Designing a small helical binder for a YhcG N-terminal domain protein

Our target is a YhcG N-terminal domain-containing protein from a Leptospiraceae bacterium, and the sequence we use may be just one domain of it. The site lies near the end of that sequence, on a stretch of helices and their flanking loops.

Here is the target: MTFIDMKKEFFSKSEYSSILSEIQSIYENSQIEGDSGWNRSILYRNWRIGKTIANLESSLPDNSTYGKQIIEQLSQDLKSRFGKGFSSRNLWNFKKFHKLYPKAKINPILSWSHYSILITIDDPKKTYFIKINIYRILYSSS

And here is the starting minibinder: DEDEEEEDEEMNEHLNFLADVFPDNEEILEVIQSLKELHNLYRKARKIGDKKERKRLLKKLRKKIFKQKLKLIDALIKAAKAN

Backbone model:
Amino acid sequence: MTFIDMKKEFFSKSEYSSILSEIQSIYENSQIEGDSGWNRSILYRNWRIGKTIANLESSLPDNSTYGKQIIEQLSQDLKSRFGKGFSSRNLWNFKKFHKLYPKAKINPILSWSHYSILITIDDPKKTYFIKINIYRILYSSS
Amino acid sequence: DEDEEEEDEEMNEHLNFLADVFPDNEEILEVIQSLKELHNLYRKARKIGDKKERKRLLKKLRKKIFKQKLKLIDALIKAAKAN
């Protein structure tokens, strides 16, 4: 059973279209919100897109087989409907970002460039070491 | 004064520890040296008698220190990925 077949079985056409529209809306709205925290807006945008992808996956039974297909199909559908900006690599990174930082426990002093690297480090001892030292650097008295 | 000296010693020890972990990383070592110099200037500035001058200089130094802290963090994250 392919993801296209599973999509038809578990989602109405309007439900899937709503998911695509939600992802695009999150992207566009974060660019319009002009507060002093542009970096915070970008991080939250990416986290929310990741959350939306994770919710889609969790609504499917036995999704371990279809995880790569889901990301590839979402990328194609978003590009087809809204144009550029939704590579499979970016969507995969947003999903992993949400998974690794549940409830948006992120430090907005760090950029997306920083988090996009941190999520690629497979060794949790390395990640823990780096995060502890970042905390000590940022919150040391001066 | 004793609390400030302990915090300065802890910060120095932490920077020395990071330099020992990354002894061949020129970017990390350069930023650590810059932070040590800025913290020395900050310590001296706290002792300036003129209140207006002291407040202005400490604010300027805190901004510079924060920028260097971000550079150190960037370099650390890049070094962790390379290993």
């Amino acid at each position: 059973m392919t993801f296209i077949d599973m999509k038809k079985e578990f989602f109405s056409k309007s439900e899937y279209s709503s998911i695509l529209s939600e992802i695009q809306s999150i992207y566009e709205n974060s660019q319009i919100e002009g507060d002093s925290g542009w970096n915070r807006s970008i991080l939250y945008r990416n986290w929310r897109i990741g959350k939306t992808i994770a919710n889609l996956e969790s609504s499917l039974p036995d999704n371990s087989t279809y995880g790569k297909q889901i990301i590839e199909q979402l990328s194609q559908d978003l590009k087809s409907r809204f144009g550029k900006g939704f590579s499979s690599r970016n969507l995969w990174n947003f999903k992993k970002f949400h998974k690794l930082y549940p409830k948006a426990k992120i430090n907005p002093i760090l950029s997306w460039s920083h988090y996009s690297i941190l999520i690629t480090i497979d060794d949790p001892k390395k990640t823990y070491f780096i995060k502890i030292n970042i905390y000590r650097i940022l919150y040391s008295s001066s | 004064d004793e609390d400030e000296e302990e915090e300065d010693e802890e910060m120095n020890e932490h920077l020395n520890f990071l330099a020992d972990v990354f002894p061949d990383n020129e970017e990390i070592l350069e930023v650590i040296q810059s932070l040590k110099e800025l913290h020395n200037l900050y310590r001296k500035a706290r002792k300036i008698g003129d209140k207006k001058e002291r407040k202005r200089l400490l604010k300027k130094l805190r901004k510079k220190i924060f920028k260097q802290k971000l550079k150190l963090i960037d370099a650390l994250i890049k070094a962790a990925k390379a290993n």

All the structures and outcomes we discuss are computed predictions, and none comes from an experiment. The binder has 83 residues, so any residue numbered above 100 is the target's. Initially, the binder's third helix lies along the target's His114 and several isoleucines, while its first helix meets Phe129 and Asn133. We compare each mutant with the template, meaning the best design so far, and carry mutations forward only when they improve on it.

We begin with Tyr42→His + Phe66→Tyr + Lys69→Glu, which, introduced into this binder, is predicted to impair binding severely. In the template, Lys69 on the third helix hydrogen-bonds to the backbone of the target's Ile137 and Ser140, and Tyr42 rests against Ser142. The mutant cannot be placed reliably. Glutamate cannot donate those hydrogen bonds, which may be part of the trouble.

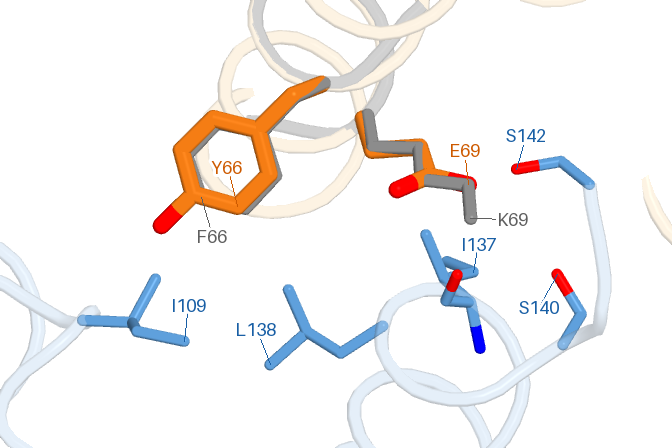
Lys69→Glu and Phe66→Tyr are laid onto the template's pose near Ile109, Ile137 and Ser140, with old side chains gray, new ones orange and target residues blue. The close-ups each come from a single predicted structure, whose polar contacts are dashed; the text goes by what most predictions agree on, which may be fewer bonds.

With Glu7→Ala + Ile73→Thr + Leu76→Ile, the binder is expected to bind less avidly. Ile73 reaches the target's Ile134, Ile137 and Leu138, whereas the smaller, more polar threonine keeps only Ile134. Glu7's hydrogen bond to Ser141 also goes, and Ile76's new contact with Ile134 apparently cannot compensate.

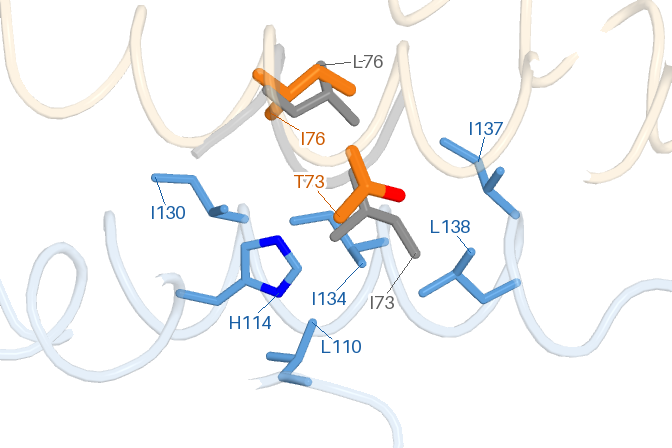
Ile73→Thr and Leu76→Ile are shown with the target's Ile134, Ile137 and Leu138.

The Leu15→Trp + Ala80→Val mutant is predicted to perform better than the template. Near the end of the third helix, valine gives up a backbone hydrogen bond to the target's Lys126 but extends the packing from Ile130 to Lys126 and Phe129. Trp15 makes no lasting contact, so valine is the likelier contributor, though we cannot separate them. Both enter the template.

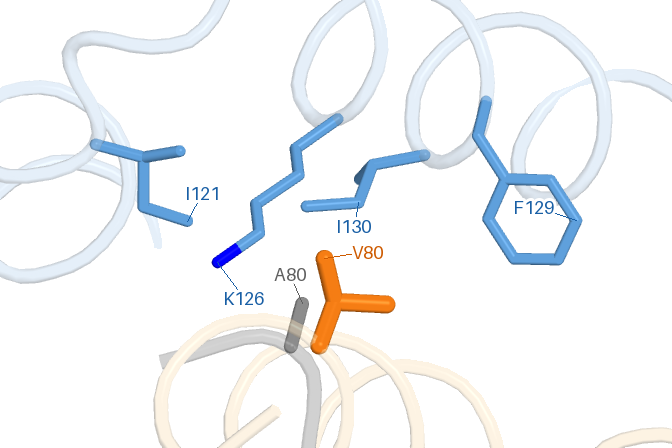
Ala80→Val is shown with the target's Lys126, Phe129 and Ile130.

Phe17→Tyr + Phe66→Leu + Leu70→Asn yields a binder modelled to grip far less firmly. Tyr17 keeps the contact with the target's Phe129, but Leu66 loses Ile109, and Asn70 puts a polar group at the edge of the interface. Less hydrophobic cover from the third helix is a plausible cause.

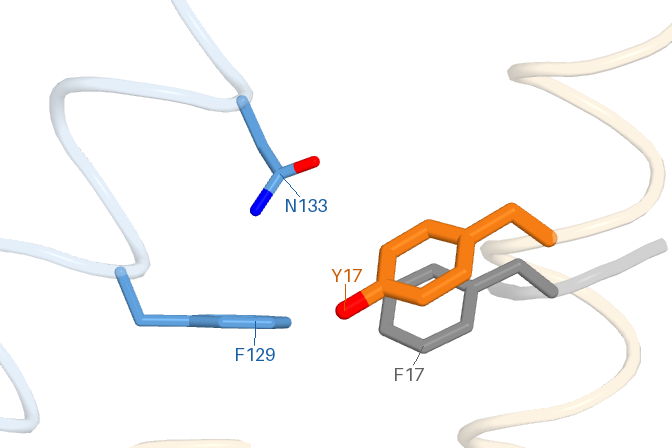
Phe17→Tyr is shown with the target's Phe129 and Asn133.

Now look at Leu18→Asn + Lys69→His + Lys81→Trp, which greatly weakens predicted binding. The binder adopts a different pose. Position 69 moves from the target's Ile137 to His114, and position 81 leaves Ile117, Thr120 and Ile121 for Lys125, Lys126 and Phe129. Asn18 finds new hydrogen bonds, but fresh contacts need not add up to a better interface.

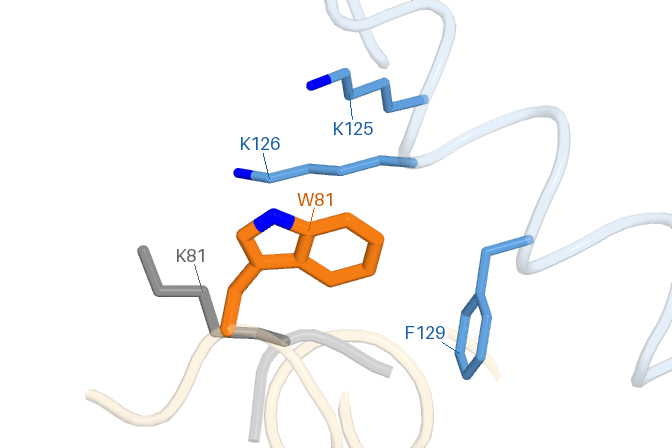
Lys81→Trp is shown by the target's Lys125, Lys126 and Phe129, with the old binder laid onto the new pose.

For Phe66→Leu + Asp74→Asn + Ile77→Val, the prediction is a large setback. Leu66 again loses the target's Ile109. Valine, one carbon shorter than isoleucine, holds Ile117 and Leu118 but lets go of His114, which position 74 only grazes either way. Both shortened side chains may leave gaps.

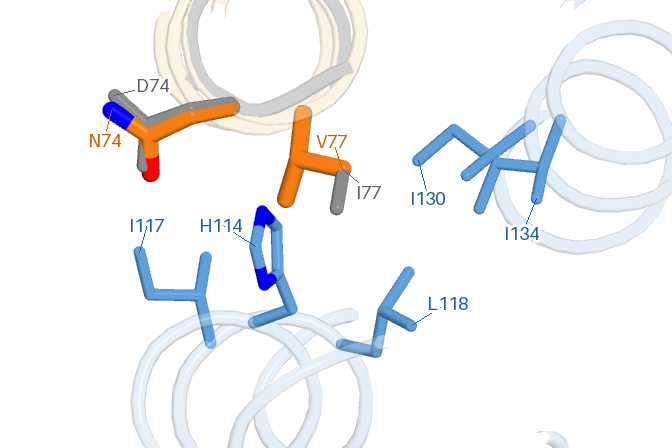
Ile77→Val and Asp74→Asn are shown with the target's His114, Ile117 and Leu118.

Introducing Phe22→Met + Leu70→Arg + Asp74→Pro sharply impairs modelled binding. In the template, Phe22 sits in a loop against the target's Phe129, while Leu70 and Asp74 brush His114. No dependable pose emerges for the mutant. Proline could disrupt the third helix, although the other mutations may matter too.

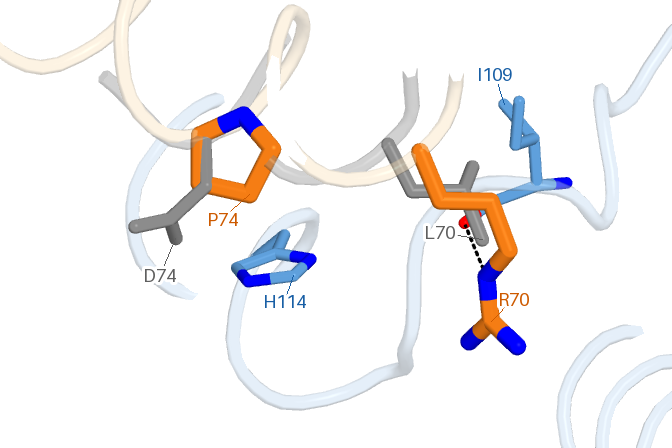
Leu70→Arg and Asp74→Pro are shown with the target's Ile109 and His114.

With Trp15→Leu + His39→Leu + Val80→Leu, the binder is expected to bind much less avidly. Leu80 touches the same residues as valine, but neighbouring Lys81 loses the target's Thr120 and Ile121, and position 39, on the second helix, eases away from Ser142. Other contacts are gained, so these shifts do not fully explain so large a drop.

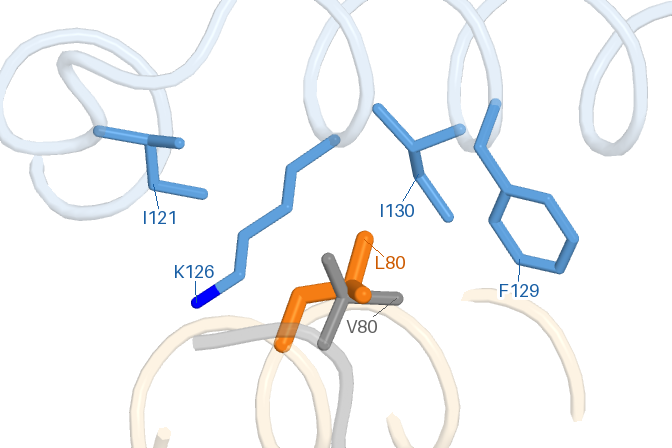
Val80→Leu is shown with the target's Ile121, Lys126, Phe129 and Ile130.

The Phe17→Tyr + Ile77→Leu + Val80→Thr mutant is computed to outperform the template. Leu77 keeps the target's His114, Ile117 and Leu118 and adds Ile130, while Thr80 retreats to Lys126. Tyr17 stays on Phe129, joined by Val21, and Leu70 now engages His114. Leucine may fit this hydrophobic patch better, and all three mutations are carried forward. Notice that Tyr17 also appeared in a losing mutant: a group's result is no verdict on each member.

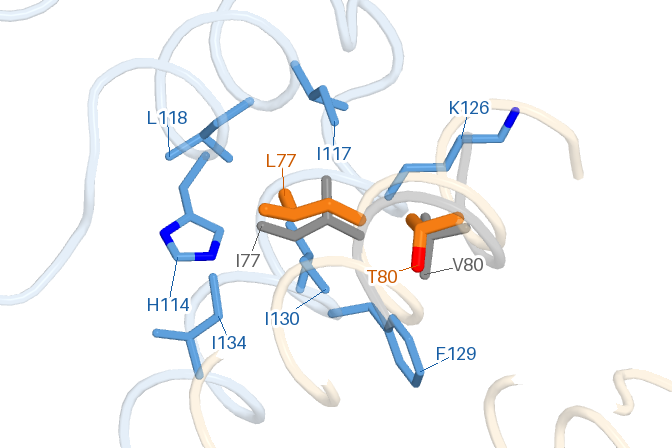
Ile77→Leu and Val80→Thr are shown with the target's His114, Ile117, Leu118, Lys126 and Ile130.

Glu10→Asp + Leu72→Arg + Leu77→Val gives a far weaker predicted grip. Glu10 has no stable contact to lose, but Leu72 lies against the target's Ile137, and Leu77 spans the patch we just saw. With no trustworthy pose, we can only infer that adding charge at one and shortening the other spoils hydrophobic packing.

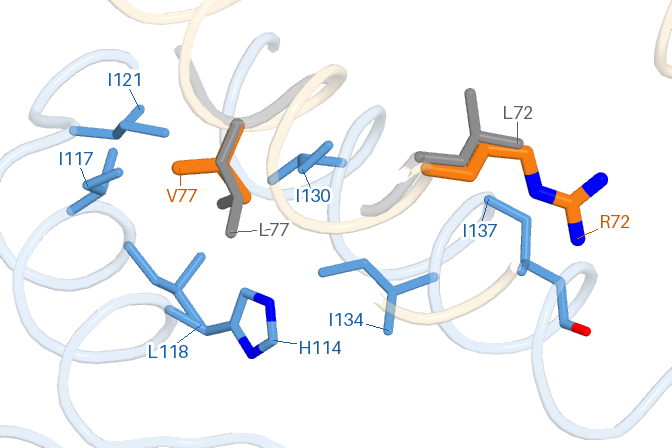
Leu77→Val and Leu72→Arg are laid onto the template's pose near the target's Ile117, Leu118, Ile130 and Ile137.

Consider Tyr17→Leu + Asp74→Asn + Asn83→Asp, which badly impairs computed binding. The template has Tyr17 against the target's Phe129, Asp74 skimming His114, and the backbone of Asn83 bonded to Lys126. The mutant's placement is uncertain. Losing the aromatic partner for Phe129 is one possible reason.

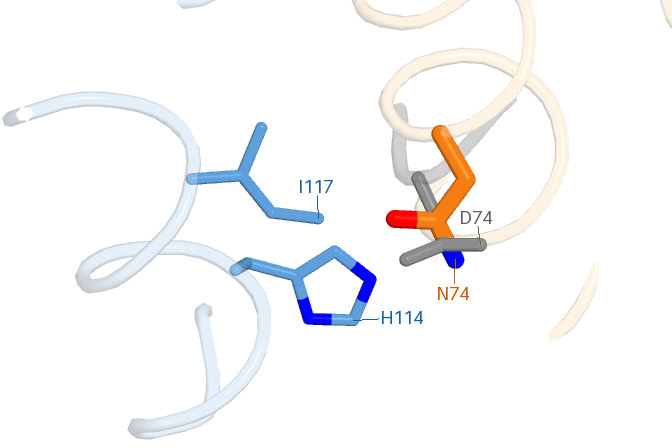
Asp74→Asn is shown with the target's His114 and Ile117.

For Asp74→Arg + Leu76→Asp + Leu77→Thr, the predicted result is a setback. The pose changes, with Arg74 hydrogen-bonding to the target's Asn133 and Asp76 to Ser113. Position 77 leaves Ile117, Leu118 and Ile130 for Ile137 and Leu138. Replacing two leucines with polar residues probably makes the original seating less attractive.

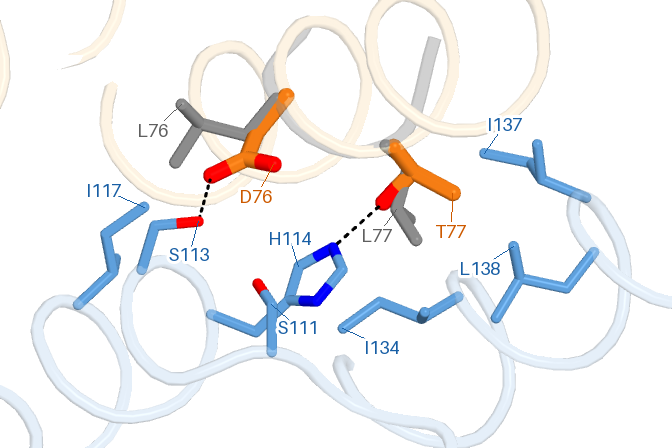
Leu77→Thr and Leu76→Asp are shown by the target's Ser113, His114, Ile137 and Leu138, with the old binder laid onto the new pose.

Introduced into the template, Asp24→Gly + Asp74→Thr + Lys81→Ala improves predicted binding. Thr74 hydrogen-bonds to the target's His114, which aspartate only skims. Ala81 surrenders Ile117 and the bond to Thr120 but keeps Ile121, which Thr80 now reaches too. Gly24 sits in a loop with no steady hold on the target. The new bond and a closer fit may outweigh the losses, and we keep all three mutations.

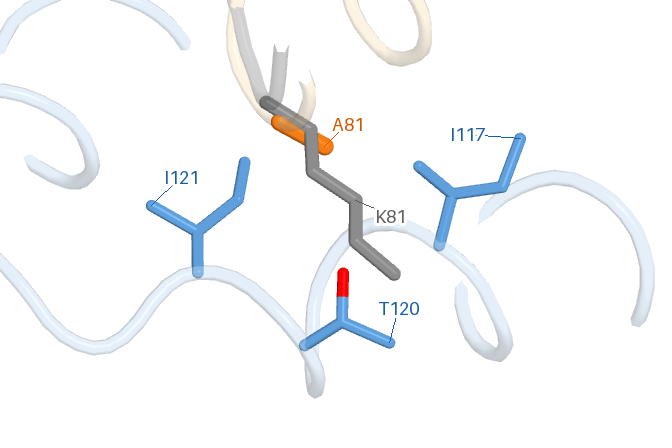
Lys81→Ala is shown with the target's Ile117, Thr120 and Ile121.

Lys69→Arg + Leu70→Phe yields a binder expected to grip far less firmly. Arginine preserves the charge and still touches the target's Ile137, but loses the hydrogen bond to its backbone. Phe70 adds contacts with Ile109 and Leu110, while His39 loses Ser142. Lysine's exact geometry may matter, or the larger ring may be awkward here.

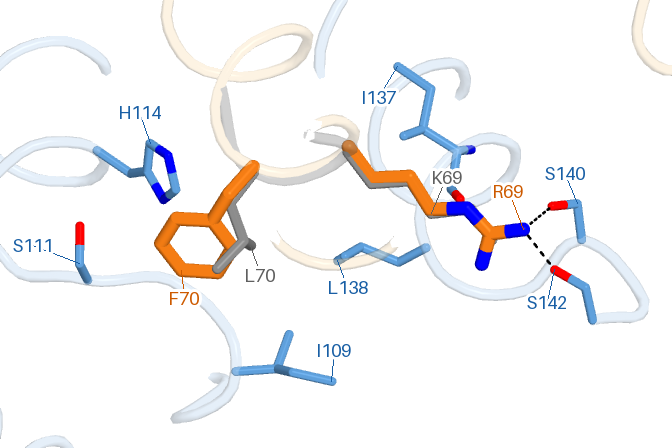
Lys69→Arg and Leu70→Phe are shown with the target's Ile109, His114 and Ile137.

The His14→Ser + Tyr17→Gln + Thr80→Tyr mutant is predicted to perform worse than the template. Position 14 loses its hydrogen bond to the target's Asn133 and its contact with Arg136, while positions 17 and 22 both release Phe129. Tyr80 gains Ile130 and its own bond to Asn133, seemingly too little to offset the loosened first helix.

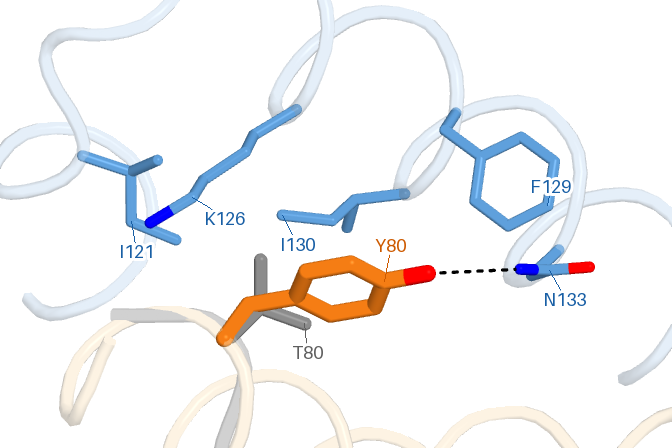
Thr80→Tyr is shown with the target's Lys126, Ile130 and Asn133.

With Lys69→Leu + Leu70→Val + Leu72→Ile, the modelled grip is much weaker. In the template, Lys69 and Leu72 meet the target's Ile137, and Leu70 meets His114. The mutant finds no convincing pose. Leucine cannot supply lysine's hydrogen bond, and valine and isoleucine favor helices less than leucine does, so either effect could contribute.

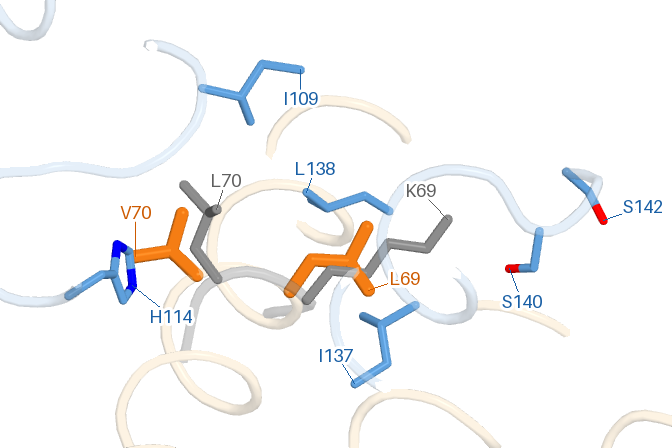
Lys69→Leu and Leu70→Val are laid onto the template's pose near the target's His114, Ile137 and Ser140.

Take a look at Met11→Asp + Phe22→Met + Asn83→Glu, which impairs predicted binding. Asp11 gains a hydrogen bond to the target's Ser141, Met22 still meets Phe129, and Glu83 keeps the backbone bond to Lys126. The contacts do not explain this result.

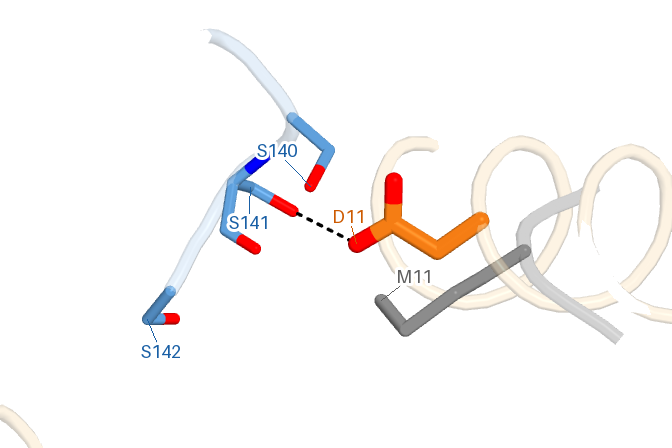
Met11→Asp is shown with the target's Ser140, Ser141 and Ser142.

Met11→Ser + His14→Asp + Thr80→Ile amounts to a computed setback. Ile80 adds the target's Phe129 and Ile130, but Asp14 bonds to Ser140 in place of Asn133, Leu18 loses Asn133, and Val21 loses Phe129. Again, gains at position 80 seem not to repay losses along the first helix.

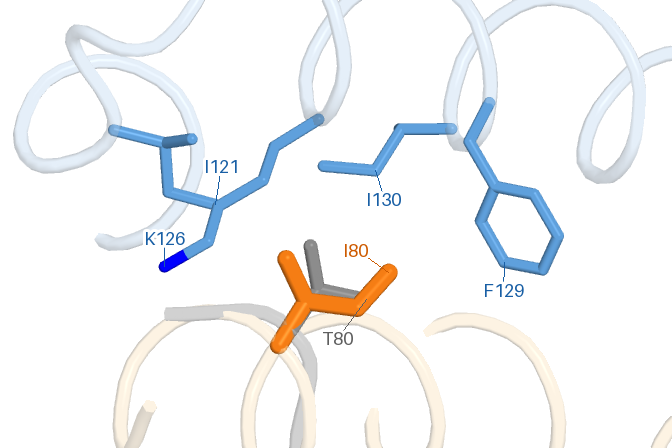
Thr80→Ile is shown with the target's Ile121, Lys126, Phe129 and Ile130.

Our best design therefore carries Leu15→Trp + Phe17→Tyr + Asp24→Gly + Asp74→Thr + Ile77→Leu + Ala80→Thr + Lys81→Ala. It is predicted to bind far better than the starting design, with a confidently modelled interface.

Here is its sequence: DEDEEEEDEEMNEHWNYLADVFPGNEEILEVIQSLKELHNLYRKARKIGDKKERKRLLKKLRKKIFKQKLKLITALLKATAAN

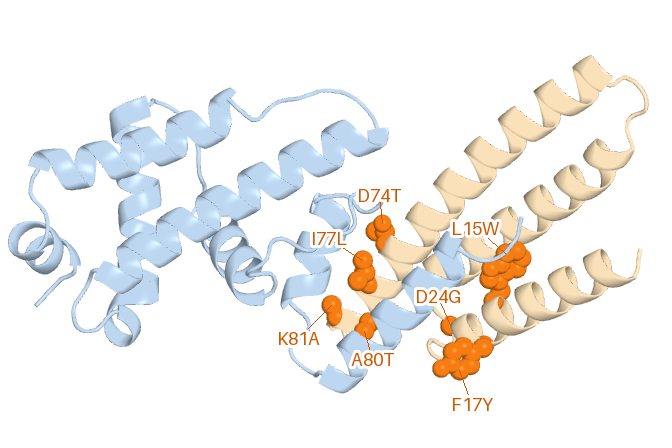
The final complex is shown with the target pale blue, the binder pale orange and the side chains that differ from the start as orange spheres.

So what does this target want? The mutations always come in groups, so each preference is an inference. The predictions favor a hydrophobic face on the binder's third helix: Phe66 on the target's Ile109, Leu70 on His114, Leu72 and Ile73 around Ile137, and Leu77 among Ile117, Leu118 and Ile130. They favor lysine at 69, bonding to the backbone of Ile137, since every mutant that replaces it fares far worse. Compact residues suit the rest of that face, with threonine at 74 bonding to His114, threonine or valine at 80, and alanine sufficing at 81.

On the binder's first helix and the following loop, the predictions favor histidine at 14 for the target's Asn133 and Arg136, and aromatic rings at 17 and 22 for Phe129. They argue against shrinking positions 66, 73 or 77, making the hydrophobic positions polar or charged, putting proline in the third helix, and adding bulk at 80 while giving up contacts elsewhere.